# Substitutions in a minibinder against a Clostridium XkdX family protein

The target is an XkdX family protein from Clostridium. Its binding site is a mostly helical surface of aromatic and aliphatic side chains, accompanied by polar and charged groups.

Target sequence: MSFYKILENLINNGRFEKDDMTKKLNVFYAYNQITLEEYTSLINKVNPELNKDKVTVIEHKEETEHDEHTV

The starting binder has 92 residues and meets the site with two helices.

Starting sequence: SKKIKKKIIKILRKMDRIAIKIAKEELQIALKIVDKVQKKFKKLLKKSKDKKKVQKKLNKIEDVIFATINRILDTMLEISHALRQMIKIVRQ

Predicted structure:
């Protein structure tokens, strides 16, 4: 089971506080536990007003910090 | 000691993956329980003459289970954050 399915279940059941879930989603995305598409889908469910006329630019994906580069 | 640093970092990253895996397993069980409880109470609501009382009982059960789910998520994030901070310290 993925964190996307877990987070989607919480959001669909209304079992979240908006600011808290937004922070969780940001951390899950930063930790590479959900994809950009998954993050965008869930953020839009949590805060549908952002979806109306705003686009977020996420072209700087390379800035993801990998403190340990050699793996 | 550069070799030792690399080994320690590998162990810490493995611990992070294990913590995440354990949390996923716990959450999967909790979500299955929620689904079963919701389905059974949906049937009870159809048969009940006091639907408000049955719904209150469902809400109380859901409050406990979802609070547990949120606590597991928060704990896993705290552990993962601590492990990532330890990696930073070792790298210095």
């Amino acid at each position: 089971m993925s964190f996307y399915k877990i987070l989607e279940n919480l959001i669909n059941n209304g079992r979240f506080e908006k600011d808290d879930m937004t922070k969780k989603l940001n951390v899950f995305y930063a930790y590479n536990q959900i994809t950009l598409e998954e993050y965008t889908s869930l953020i839009n469910k949590v805060n549908p007003e952002l979806n109306k006329d705003k686009v977020t630019v996420i072209e700087h994906k390379e800035e993801t910090e990998h403190d340990e580069h050699t793996v | 000691s550069k070799k030792i640093k690399k080994k320690i970092i590998k162990i810490l990253r493995k611990m992070d993956r294990i913590a995440i895996k354990i949390a996923k397993e716990e959450l999967q069980i909790a979500l299955k329980i929620v689904d079963k409880v919701q389905k059974k109470f949906k049937k009870l609501l159809k048969k009940s003459k006091d639907k408000k009382k049955v719904q209150k009982k469902l809400n109380k059960i859901e409050d406990v289970i979802f609070a547990t789910i949120n606590r597991i998520l928060d704990t896993m994030l705290e552990i993962s954050h601590a492990l990532r901070q330890m990696i930073k310290i070792v790298r210095q």

All structures here are computed, and each effect on binding comes from a calculated interface score rather than a measurement. Every step modifies the baseline, the best design so far, and its substitutions are kept only if they improve on it.

## Step 1

Problem: Binder R13, in helix 1, makes no steady target contact. What does R13E do?

Solution: Predicted binding is essentially unchanged. Glutamate finds no lasting partner either, which probably explains why charge reversal is tolerated.

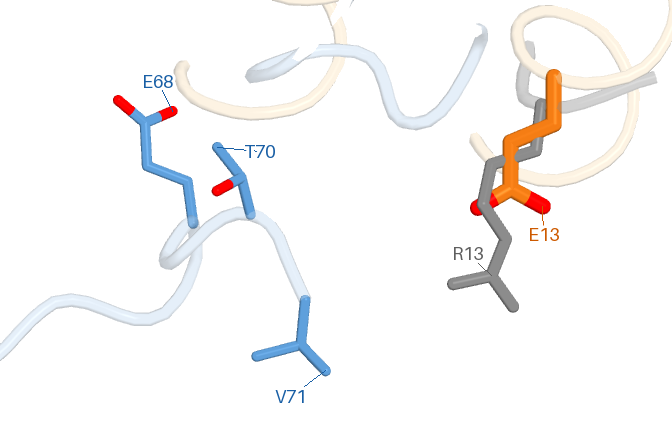
R13E, with the old side chain gray, the new one orange, and target E68, T70 and V71 blue. Only one of the repeated predictions is pictured each time, with dashes for its possible hydrogen bonds; the text follows the consensus of the predictions, so the two can differ.

## Step 2

Problem: Binder Q28, in helix 1, rests against target M1, while N70, in helix 2, grazes target L10, R15 and K24. How does Q28E/N70H compare?

Solution: It is predicted to bind better and becomes the baseline. E28 adds a hydrogen bond to the M1 backbone. H70 packs against target L10 and F16 and hydrogen-bonds to the R15 backbone. A polar ring plausibly suits this mixed surface, though the pair cannot separate the contributions.

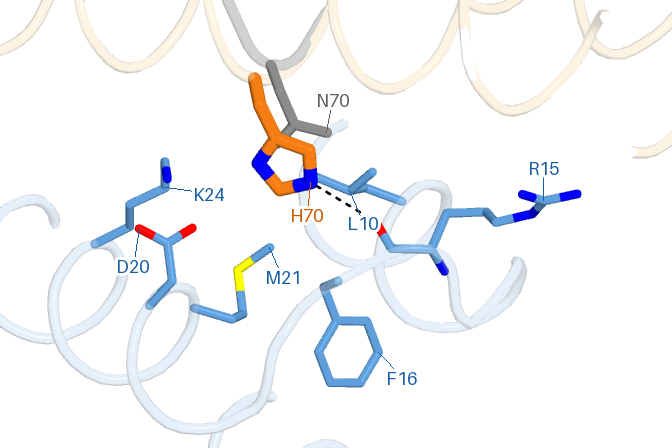
N70H among target L10, R15, F16 and K24.

## Step 3

Problem: Binder R84, late in helix 2, lies against target Y31 and hydrogen-bonds to its backbone. What follows from R84Y?

Solution: Predicted binding is reduced. Tyrosine still meets Y31, but the hydrogen bond disappears, as does binder L77's contact with that residue. Arginine's flexible reach may fit better here.

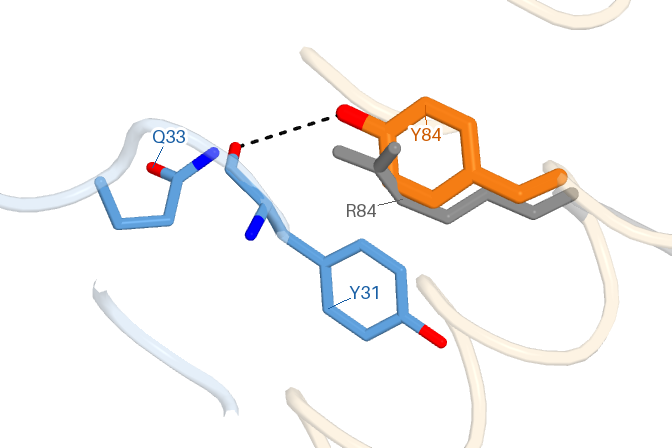
R84Y beside target Y31 and Q33.

## Step 4

Problem: Binder E28 touches target M1 and hydrogen-bonds to its backbone. What happens with E28S?

Solution: The score is about level, so E28 stays. Serine keeps the packing without the hydrogen bond, suggesting that this bond matters little and that H70 may explain more of step 2.

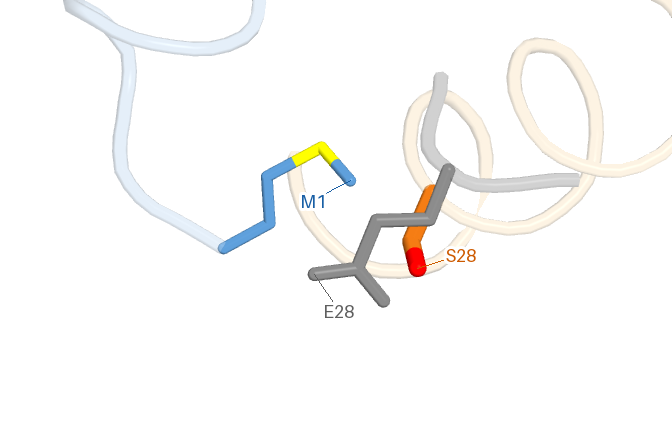
E28S next to target M1.

## Step 5

Problem: Binder K24, in helix 1, leans on target F3. How does K24W fare?

Solution: It is far inferior by the score. The binder adopts a different pose, with W24 against target L10, F16 and M21. The bulky indole may not fit where the slender lysine lay.

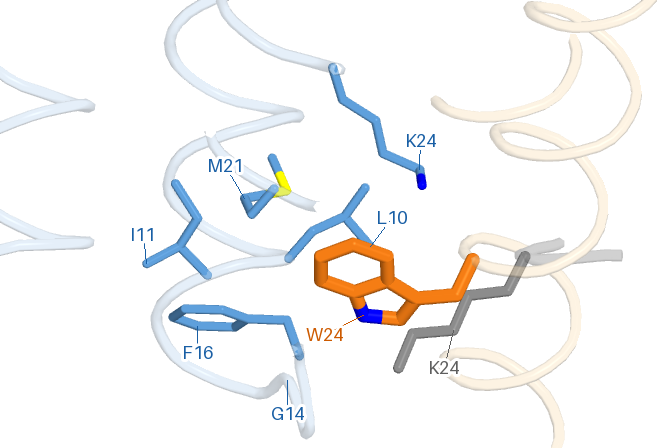
K24W near target L10, F16 and M21, with the old binder overlaid on the new pose.

## Step 6

Problem: In helix 2, binder F66 contacts target L10, N13 and R15, while D74 forms a salt bridge with target K24, near the like-charged target D20. What does F66M/D74Y do?

Solution: Predicted binding is greatly reduced, and the binder cannot be placed reliably. Losing the aromatic ring, the salt bridge or both could be responsible.

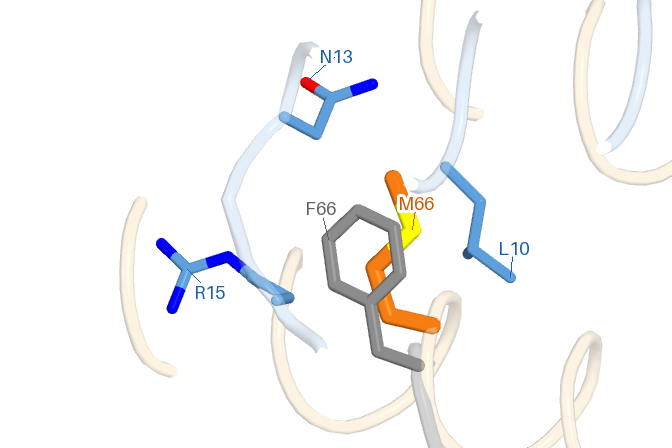
F66M with target L10, N13 and R15.

## Step 7

Problem: Binder H81, in helix 2, hydrogen-bonds to target Y31. What is the effect of H81F?

Solution: The variant is predicted to bind about as well, and H81 stays. Phenylalanine only brushes Y31, so the hydrogen bond appears dispensable.

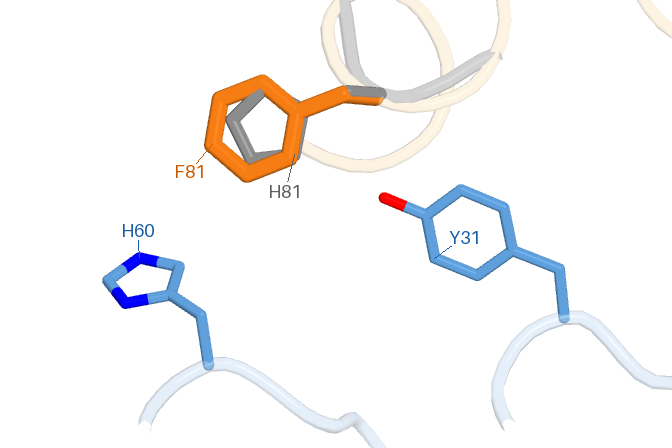
H81F with target Y31 and H60.

## Step 8

Problem: Binder D74 pairs with target K24, close to target D20. How does D74Y fare alone?

Solution: It is predicted to bind far worse. Tyrosine makes only glancing contact with K24, suggesting that the salt bridge outweighs any repulsion from D20. This substitution could account for the drop in step 6, leaving the effect of F66M unknown.

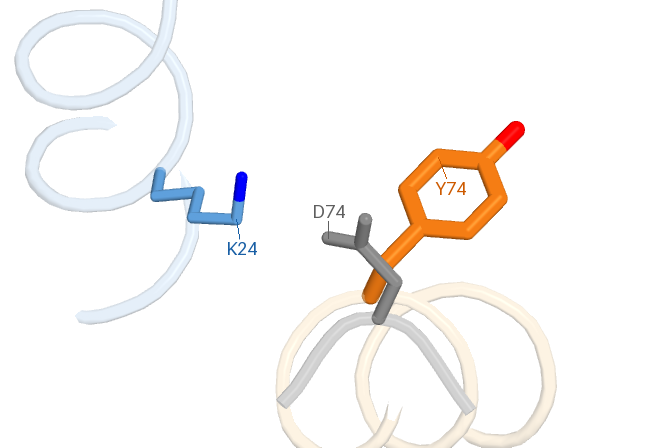
D74Y beside target K24.

## Step 9

Problem: In helix 1, binder L27 touches target I6, and L31 touches target I6 and N9. What comes of L27N/L31R?

Solution: The pair is superior by the score and is carried forward. N27 still meets I6, while R31 lies against target M1. Binder A23 and L73 gain contact with target F3, and binder I20 with target Q33, although hydrogen bonds to target M1 and N13 are lost. Adjusted packing may explain the gain.

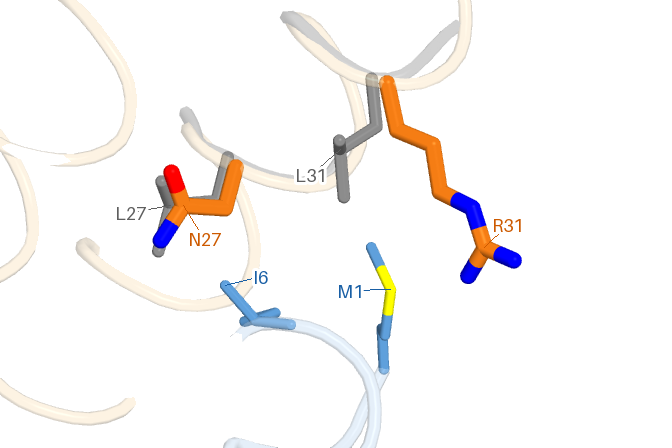
L27N/L31R near target M1 and I6, with the old binder overlaid on the new pose.

## Step 10

Problem: Binder F66 sits against target L10, N13 and R15, and binder R84 against target Y31. How does F66R/R84E compare?

Solution: Predicted binding falls sharply, with no dependable arrangement of the complex. R66 would replace an aromatic ring with positive charge beside R15, and E84 would shorten the reach toward Y31. Either could contribute.

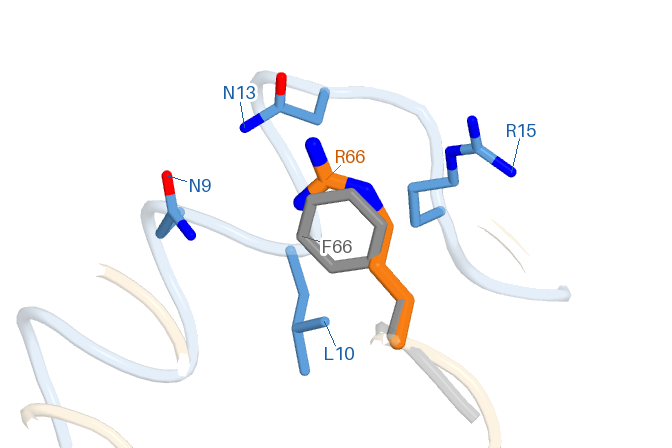
F66R near target L10, N13 and R15, with the variant superimposed on the earlier pose.

## Step 11

Problem: Binder K24 contacts target F3, while L77, in helix 2, covers target V27, F28 and Y31. What does K24M/L77G do?

Solution: This variant is predicted to bind much worse. M24 reaches target M1, F3 and I6, but G77 hardly meets Y31. Glycine removes hydrophobic bulk and tends to destabilize helices, making it the likelier cause, though it is not tested alone.

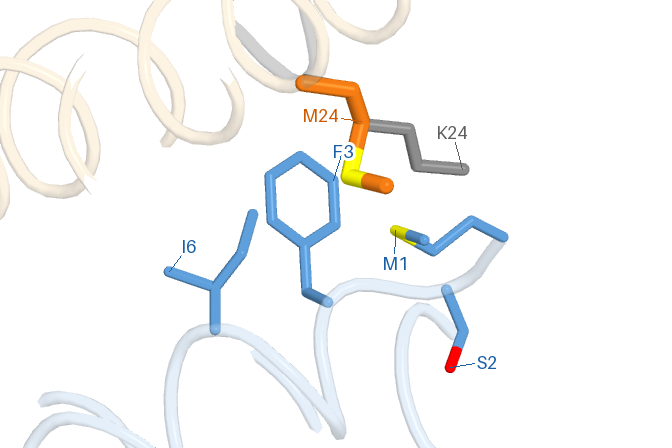
K24M among target M1, F3 and I6.

## Step 12

Problem: Binder A23, in helix 1, touches target F3. What follows from A23I?

Solution: The result is inferior by the score. Isoleucine still meets F3, and contacts with target N9 and N13 appear elsewhere, so the contacts do not explain the loss. Crowding by the branched side chain is one possibility.

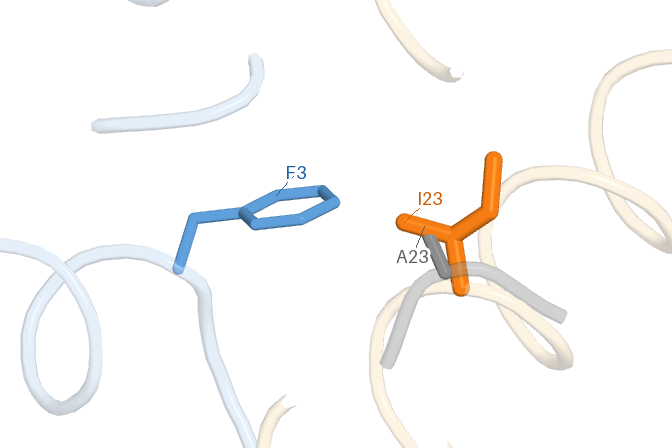
A23I against target F3.

## Step 13

Problem: Binder D63, in helix 2, forms a salt bridge with target R15. What happens with D63R?

Solution: Predicted binding is strongly reduced, and the binder's placement becomes uncertain. The likely reason is that repulsion between two arginines replaces an attraction.

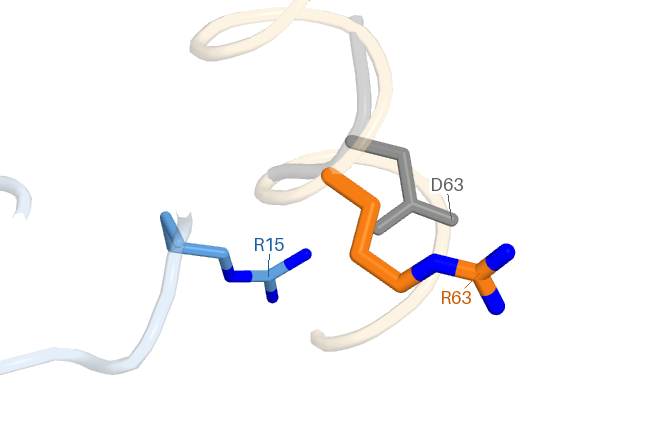
D63R near target R15, with the variant superimposed on the earlier pose.

## Step 14

Problem: Binder R31 rests on target M1. How does R31L, restoring the starting residue, fare?

Solution: Predicted binding is improved, giving a new baseline. Leucine contacts target M1, I6 and N9, and probably suits this largely nonpolar patch better. The design now differs from that of step 2 only by L27N, which therefore earns credit for the advantage between them, although its I6 contact does not reveal why.

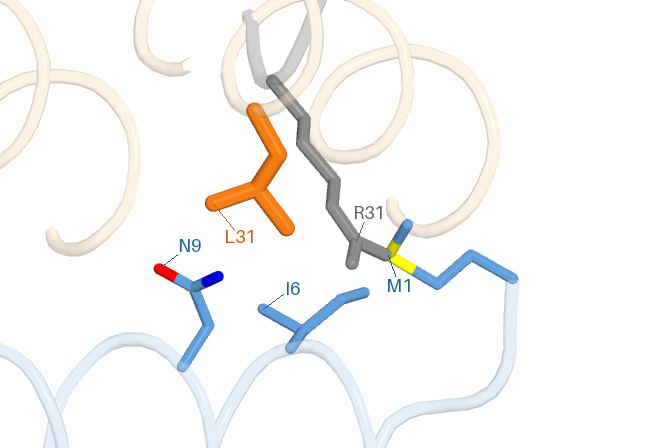
R31L with target M1, I6 and N9.

## Step 15

Problem: Binder L77 contacts target V27, F28 and Y31, while R84 touches Y31 and hydrogen-bonds to its backbone. What is the effect of L77R/R84K?

Solution: By the score, the pair is far inferior. R77 keeps the same neighbours but brings charge onto a hydrophobic patch, and K84 lacks the hydrogen bond. Binder I20, A23 and S80 also lose contacts. Both substitutions may carry a cost.

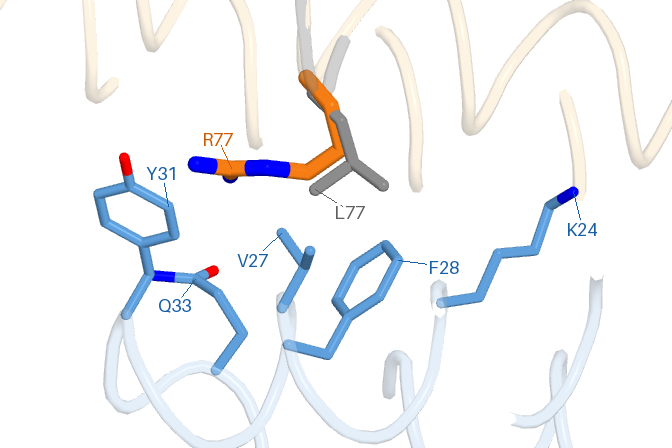
L77R among target V27, F28 and Y31.

## Step 16

Problem: In helix 2, binder N59 skims target R15, and D63 forms a salt bridge with it. How does N59S/D63N compare?

Solution: Predicted binding is about the same, and the baseline stands. S59 has no steady contact, while N63 hydrogen-bonds to R15. A neutral polar partner seems sufficient, perhaps because binder E62 still pairs with that arginine.

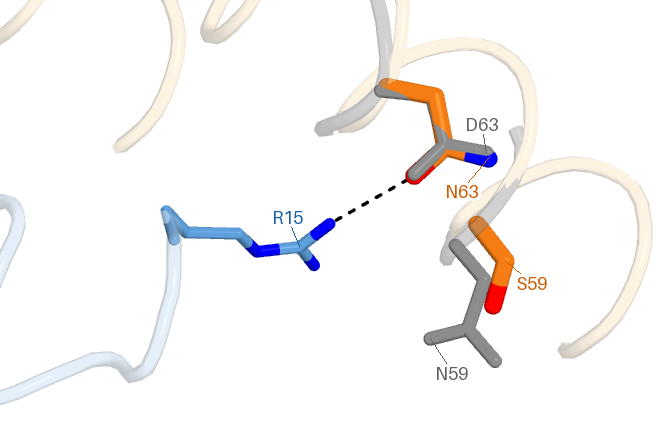
N59S/D63N beside target R15.

## What this target wants

The best design comes from step 14. It carries L27N/Q28E/N70H and is predicted to bind far better than the start, with a confidently modelled interface.

Final sequence: SKKIKKKIIKILRKMDRIAIKIAKEENEIALKIVDKVQKKFKKLLKKSKDKKKVQKKLNKIEDVIFATIHRILDTMLEISHALRQMIKIVRQ

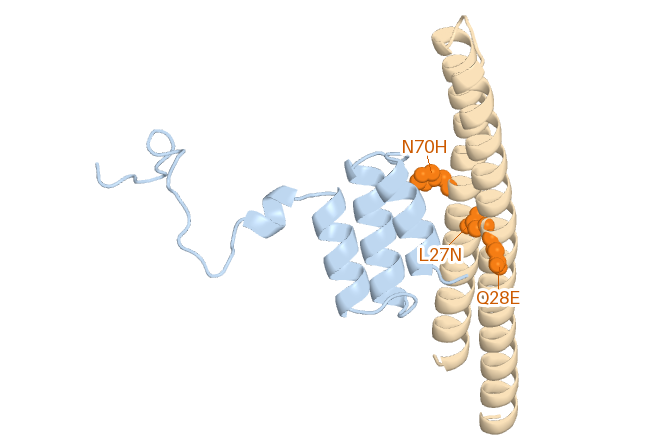
The final complex, with the target pale blue, the binder pale orange and side chains that differ from the start as orange spheres.

The predictions favor a hydrophobic face on binder helix 2: F66 and I69 against target L10, L73 and M76 against target F3 and F28, and L77 against target V27, F28 and Y31. Around it, they favor H70 by target L10 and F16, acidic D74 opposite target K24, an acidic or neutral hydrogen-bond acceptor at 63 for target R15, and R84 reaching the target Y31 backbone.

On helix 1, they favor small A23 and slender K24 beside target F3, with N27 and nonpolar L31 over target I6. Binder positions 13, 28, 59 and 81 tolerate the alternatives tried.

The predictions argue against bulky replacements at 23 or 24, positive charge at 63, and tyrosine at 74 or 84. Replacing F66 or L77 also looks risky, although that evidence comes only from paired substitutions.